# Designing an antibody Fv against an ABM domain-containing protein

Our target was an ABM domain-containing protein from Micrococcales: MPQPDVTVVRVVPQPGRTEAVLAVMREVVPIIHEEDGNLLYTVNVEANGDIWFVEKWASREHADRHGRESSVIPILVERTTHLMQGPPEIHSLVPVPIGGAKGAL

We started from this Fv, with VH and VL each numbered sequentially: VH: EVQLQQSGAELVKPGASVKLSCTASGFTYIYYFTHWVKQRPEQGLEWIGRILPVQGLTKYDPKFQGKATITADTSSNSAYLQLSSLTSEDTAVYYCSRSPWVPRGEYWGQGTLVTVSA VL: DIQMTQSPSSLSASLGGKVTITCKASQDIEGNLAWYQHKPGKGPRLLIHYASNLQPGIPSRFSGSGSGRDYSFSISNLEPEDIATYYCLQTLSILTFGGGTKLEIK

Modelled complex:
């Protein structure tokens, strides 16, 4: 059985541009939720304006397919890359559930 | 550290085609653009276009539509610039650059001189 | 197409002095402007992004400012290694370089 993938992404918008990035994400995140193998895709804002995505995919292959094939990637290229200070931090993780429901994502 | 290595100088005849390469080392991040930039002798820099290799998405300055074709091979961490129907106006140094999910190039190759001479 | 008008095309200054280079865009580019240094035989070097943000490792004597259509770039305390050609690049859409400014130190 394939293992689930947990991906954590941090992006750093240009000064004053966090809301502009969020506006784009409000349009695309519902599309991502319909993609095969997406189990969780959340958007979280740090006090300094950085945006954190916490994602869960049914497998690493589902997460990789999102990068290769998702219709949202061209939208993000066109509408968000000029709003970023630098590269996203991307961490692909293997979940290690400990305890009951509280230890699982 | 990321380094971009470009292919060697080219001496070619008018009407021919040439394919330049740019290979990165020290970097495995897949969400990046590779750009190509032209500099004619004694002239400034001109952006030709870019590719997002993970999806094969390209964008070109309209002035280079039909002249330039940008491709990538993710397995070799390489990008290519093909120039067709060469003329003397294509004599230039060509630079590759990488930009990780931002539009500006942050890492640059050493440049490749292309000379088009009869 | 967004056009970039960079001024001056060349300039000469003394060691320890200060120079200022300007770029004007044909439309509002919302701070989407980078500055590059280019020396013969090397690839361009990114100095500043988003009009005023200094890249890591670039000395603080380099600075940028501006908004809308009007942007400027300054080098203070000029050193011999600053001899280069400098370019602005608008990064809002199809990327467009300014015409360049060749800096010489007398």
């Amino acid at each position: 059985m394939p293992q689930p993938d947990v991906t954590v992404v941090r992006v750093v918008p240009q000064p004053g541009r966090t809301e502009a990035v969020l506006a784009v994400m409000r349009e695309v995140v519902p599309i991502i939720h319909e993609e095969d193998g997406n189990l969780l895709y959340t958007v979280n804002v740090e006090a300094n304006g950085d945006i954190w995505f916490v994602e869960k995919w049914a497998s690493r292959e589902h997460a990789d397919r999102h990068g290769r094939e998702s219709s949202v990637i061209p939208i993000l290229v066109e509408r968000t890359t000029h709003l970023m200070q630098g590269p996203p931090e991307i961490h692909s993780l293997v979940p290690v559930p400990i305890g009951g429901a509280k230890g699982a994502l | 550290e990321v380094q971009l290595q470009q292919s060697g100088a080219e001496l070619v005849k008018p009407g021919a085609s040439v394919k330049l390469s740019c290979t990165a080392s020290g970097f495995t991040y897949i969400y990046y653009f590779t750009h190509w930039v032209k500099q004619r002798p004694e002239q400034g820099l001109e952006w030709i276009g870019r590719i997002l290799p993970v999806q094969g998405l390209t964008k070109y300055d309209p002035k280079f539509q039909g002249k330039a074709t940008i491709t990538a091979d993710t397995s070799s961490n390489s990008a290519y610039l093909q120039l067709s129907s060469l003329t003397s106006e294509d004599t230039a140094v060509y630079y590759c650059s990488r930009s990780p999910w931002v539009p500006r190039g942050e890492y640059w190759g050493q440049g490749t001189l292309v000379t088009v001479s009869a | 197409d967004i056009q970039m008008t960079q001024s001056p095309s060349s300039l000469s200054a003394s060691l320890g002095g200060k120079v200022t280079i300007t770029c004007k865009a044909s439309q509002d580019i919302e701070g989407n402007l980078a500055w590059y240094q280019h020396k013969p035989g090397k690839g361009p070097r990114l100095l500043i992004h988003y009009a005023s943000n200094l890249q890591p490792g670039i000395p603080s004597r380099f600075s940028g400012s501006g908004s809308g259509r009007d942007y400027s770039f300054s080098i203070s305390n000029l050193e011999p290694e600053d001899i280069a050609t400098y370019y602005c690049l608008q990064t809002l859409s199809i990327l467009t370089f300014g015409g360049g400014t060749k800096l010489e130190i007398k």

Every structure and every verdict on binding here came from computation, and none from measurement.

## 1. VL T91K

The first swap, VL T91K, was predicted to weaken binding sharply. This CDR-L3 threonine had only grazed target H82, yet with lysine the complex could not be modelled reliably. Perhaps a long, charged side chain did not fit there. The starting design remained the parent, our best so far.

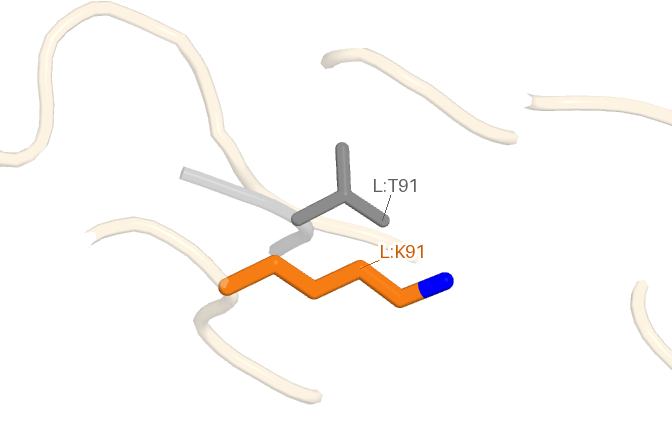
VL T91K, with no target residue near enough to draw; close-ups show old side chains in gray, new ones in orange and target residues in blue. Each close-up shows one of several predicted models, with close polar atoms joined by dashes; the text counts only contacts that most of the models share.

## 2. VH Y29D + L52F

VH Y29D + L52F gave a much poorer predicted binder, and we kept the parent. Y29 in CDR-H1 had rested against target I90, while L52 in CDR-H2 had just brushed target I73 and V77. No trustworthy arrangement emerged, and this round could not tell us which swap was responsible.

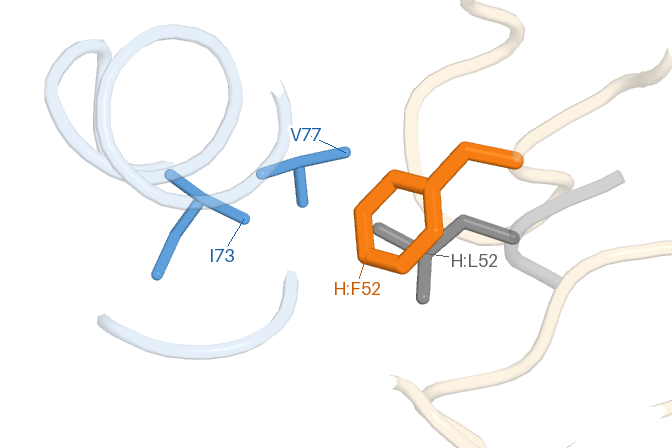
VH L52F beside target I73 and V77.

## 3. VH V54L + Q55H

With VH V54L + Q55H, both in CDR-H2, predicted binding was stronger. L54 kept valine's contact with target R68 but left G67. H55 retained glutamine's hydrogen bond to the target G67 backbone and its packing against R68 and I73, while losing the bond to the S70 backbone. VH W101 also gained target P87. We could not divide the credit, and both swaps entered the new parent.

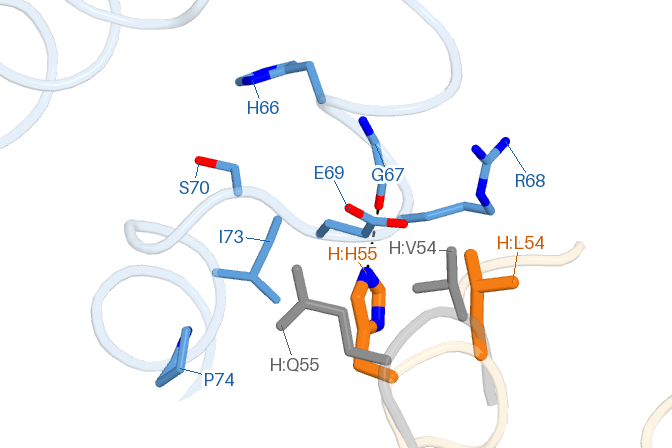
VH V54L + Q55H with target G67, R68, S70 and I73.

## 4. VH L57N

VH L57N was strongly disfavored by the calculation. The CDR-H2 leucine had lain against target P74, whereas asparagine hardly reached P74 or V77. Nearby, VH H55 traded its hold on target G67 and R68 for E69 and P74. A small polar amide probably suited this nonpolar helix surface poorly, and leucine stayed.

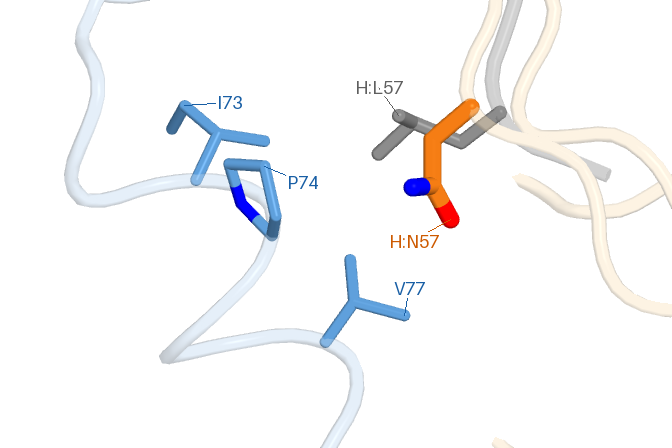
VH L57N near target I73, P74 and V77.

## 5. VH F33L + R104E

Next came VH F33L + R104E, a far poorer predicted binder with no dependable modelled complex. F33 in CDR-H1 had covered target V77 and T81, and R104 in CDR-H3 had hydrogen-bonded to the target Q85 backbone. Shrinking the former or reversing the latter's charge could each have hurt. Neither swap was kept.

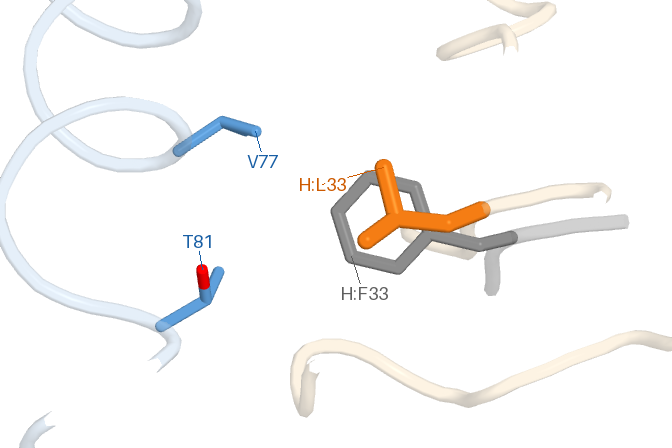
VH F33L facing target V77 and T81.

## 6. VL Y50R

VL Y50R was predicted to weaken binding greatly, so we dropped it. In CDR-L2, tyrosine had touched target Q14 and P15 and hydrogen-bonded to R17. Arginine retained only Q14. Placing a positive charge near the target's own arginine may have compounded the loss of the ring.

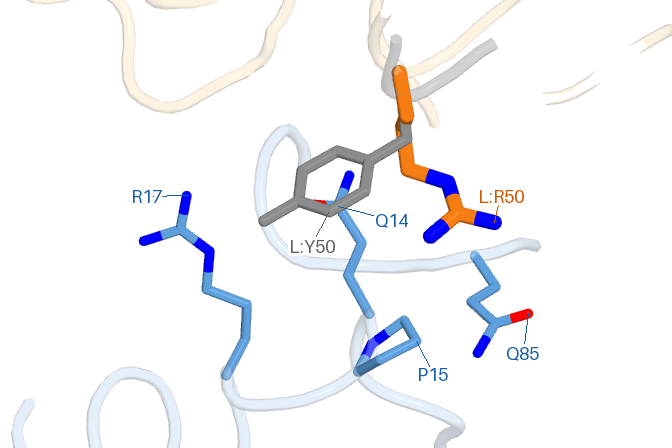
VL Y50R with target Q14, P15 and R17.

## 7. VH L57Y

For VH L57Y, predicted binding was weaker, and the parent stood. Tyrosine kept target P74 and added I73, while VL N53 gained a hydrogen bond to target Q14. Those gains did not explain the outcome. The decline was milder than with asparagine, suggesting that nonpolar surface helped here but leucine's shape fitted better.

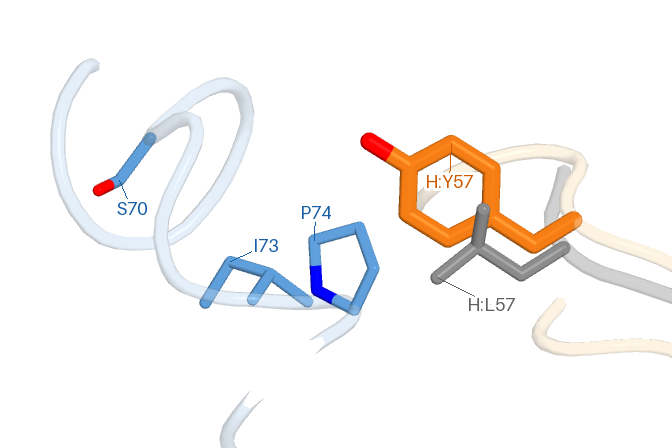
VH L57Y alongside target S70, I73 and P74.

## 8. VH W101N

VH W101N produced a much poorer predicted binder and was discarded. This CDR-H3 tryptophan had spanned target V77 and T81 on the helix and P87 and P88 in a loop. Asparagine merely skimmed target Q14, and the whole Fv shifted, rearranging other contacts. The broad indole ring appeared to anchor the interface.

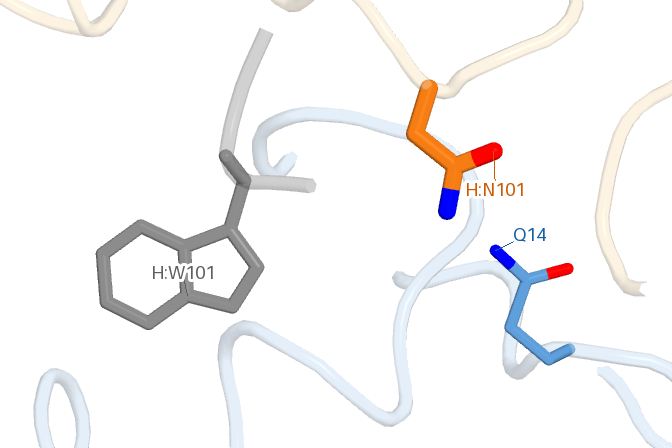
VH W101N near target Q14, with the old binder laid onto the new pose.

## 9. VH P103G

The calculation for VH P103G disfavored the swap, and proline stayed. Its ring, also in CDR-H3, had sat against target T81 and H82, while glycine made only faint contact with T81. Besides removing that packing, glycine may have loosened the loop carrying W101.

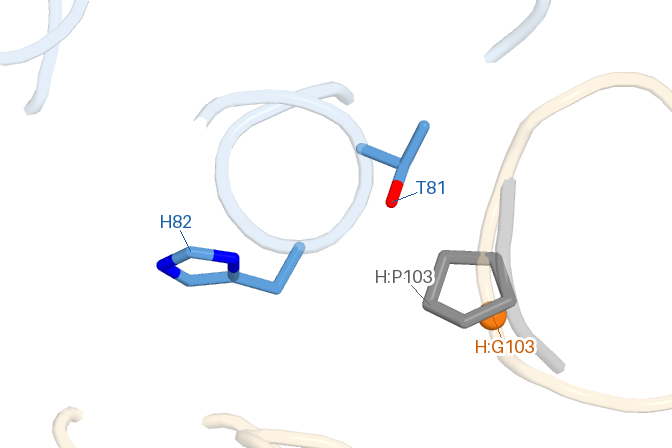
VH P103G next to target T81 and H82.

## 10. VH H55M

VH H55M made a better predicted binder and became the parent. Methionine gave up histidine's hydrogen bond to target G67 and its contact with R68, kept I73, and gained E69 and P74. VH Y31 now bonded to the G67 backbone instead. A flexible, nonpolar side chain plausibly suited I73 and P74, with another residue covering the polar role.

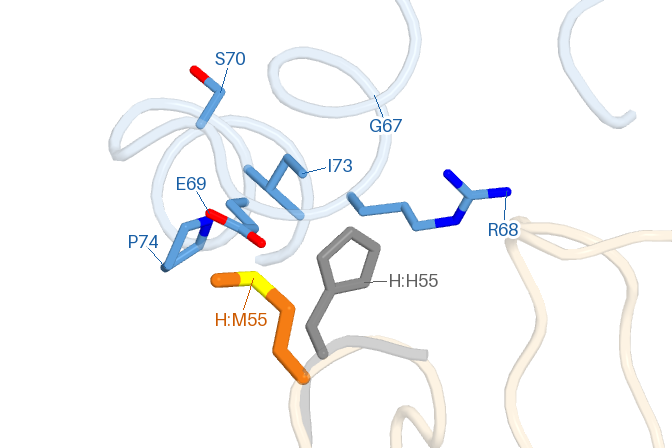
VH H55M among target G67, R68, E69, I73 and P74.

## 11. VH F33L

We then saw VH F33L alone, and predicted binding was far weaker. With the ring gone from target V77 and T81, the complex was again too uncertain to interpret. Leucine is hydrophobic too, so size and flatness probably mattered. This swap could have accounted for round 5, leaving R104E unresolved. The parent kept phenylalanine.

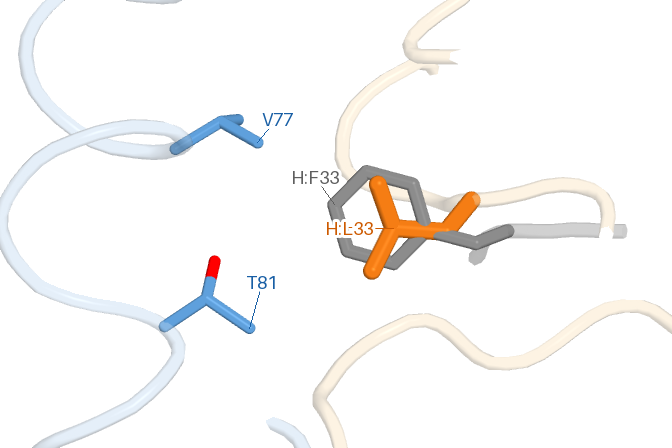
VH F33L on its own, opposite target V77 and T81.

## 12. VH Y29E

VH Y29E was heavily disfavored by the calculation and set aside. In this parent, tyrosine leaned on target P87, which glutamate scarcely touched. Aromatic rings often pair well with proline, and a carboxylate was probably a poor substitute, as it may have been in round 2.

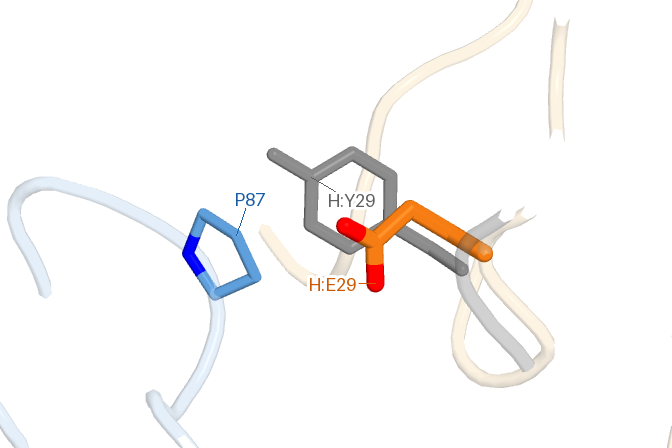
VH Y29E by target P87.

## 13. VH L52F

VH L52F, this time alone, was predicted to strengthen binding, and we carried it forward. Phenylalanine turned leucine's marginal touch on target I73 and V77 into real packing, apparently filling spare room. VH I30 gained target R68 and VH L57 gained V77, although VH M55 left E69. That pointed to Y29D as the problem in round 2, though the parents differed.

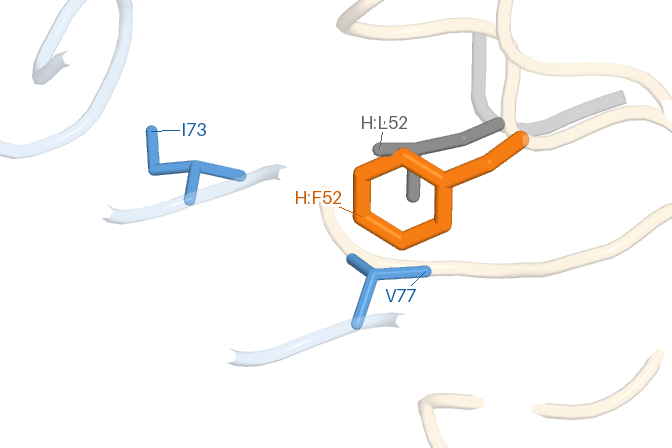
VH L52F on its own, with target I73 and V77.

## 14. VL E30W

After VL E30W, predicted binding was much weaker, so glutamate remained. This CDR-L1 residue had made a backbone hydrogen bond with target R17, and in the starting design a salt bridge too. Tryptophan yielded no credible placement of the Fv. Added bulk or lost negative charge might have been the cause.

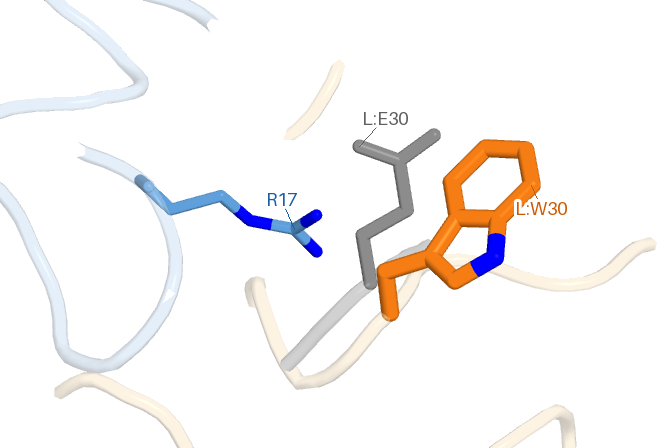
VL E30W near target R17, with the variant laid onto the earlier design's pose.

## 15. VH L54M + L57R

VH L54M + L57R was predicted to weaken binding substantially, and the parent was retained. M54 still met target R68. R57 kept target P74 and formed a salt bridge with E78, but lost V77. VH Y29 also lost a hydrogen bond to the target P88 backbone, and VH I30 lost R68. Earlier results at position 57 cast suspicion on arginine, but neither swap was isolated.

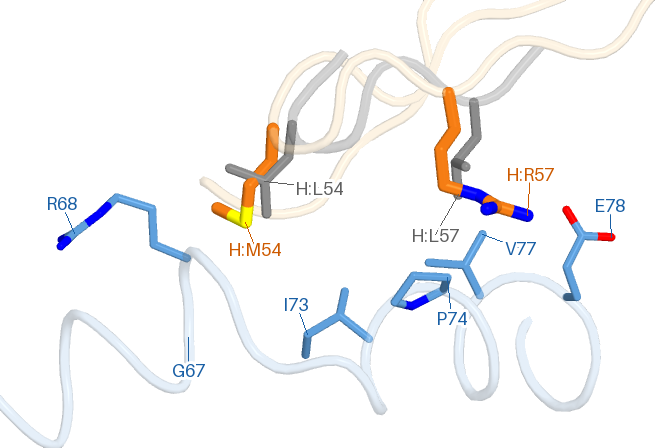
VH L54M + L57R with target R68, P74, V77 and E78.

## 16. VH Y29L + F52Y

VH Y29L + F52Y was a far poorer predicted binder, lacking any reliable modelled arrangement, and was not kept. Y29 had contacted target P87 and bonded to the P88 backbone, while F52 had nestled against target I73 and V77. Losing the first ring, or pressing a hydroxyl into that nonpolar patch, might have done it.

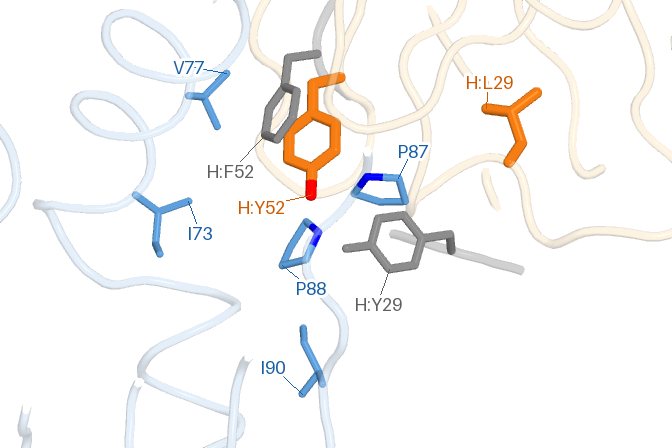
VH Y29L + F52Y around target I73, V77, P87 and P88.

## What this target wanted

The best design came from round 13 and carried VH L52F + V54L + Q55M, all in CDR-H2. It was a far better predicted binder than the start, with a confidently modelled interface.

Its sequence was: VH: EVQLQQSGAELVKPGASVKLSCTASGFTYIYYFTHWVKQRPEQGLEWIGRIFPLMGLTKYDPKFQGKATITADTSSNSAYLQLSSLTSEDTAVYYCSRSPWVPRGEYWGQGTLVTVSA VL: DIQMTQSPSSLSASLGGKVTITCKASQDIEGNLAWYQHKPGKGPRLLIHYASNLQPGIPSRFSGSGSGRDYSFSISNLEPEDIATYYCLQTLSILTFGGGTKLEIK

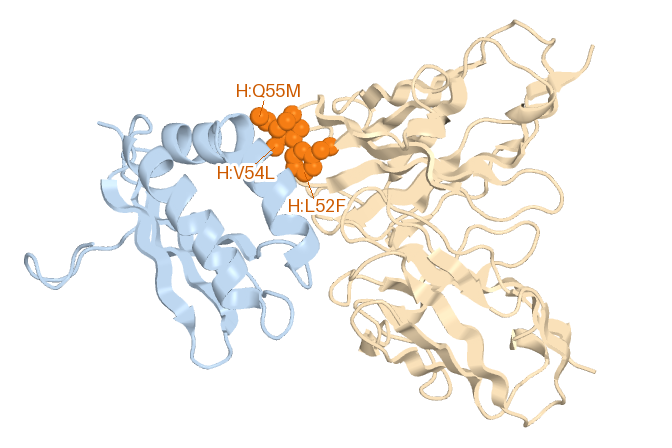
The final complex, with the target in pale blue, the binder in pale orange and side chains differing from the start as orange spheres.

The predictions favored close nonpolar coverage of the target helix at I73, P74, V77 and T81. That meant aromatic rings at VH F33 and F52, flexible methionine at VH M55 and leucine at VH L57. VH W101 bridged this helix and the loop at target P87 and P88, supported by the rigid VH P103 and aromatic VH Y29.

Around that core, the calculation preferred aromatic VL Y50 by target Q14, acidic VL E30 by R17, and small VL T91 by H82. The salt bridge from VH K59 to target E78 and the hydrogen bond from VH R104 to the Q85 backbone persisted, but were never tested alone.

The predictions argued against shrinking the anchoring rings, putting acids at VH position 29 or positive charges at VL positions 50 and 91, and making VH position 57 polar or bulkier. A new hydrogen bond or salt bridge did not guarantee stronger predicted binding, and a snug hydrophobic fit along the helix looked the better guide.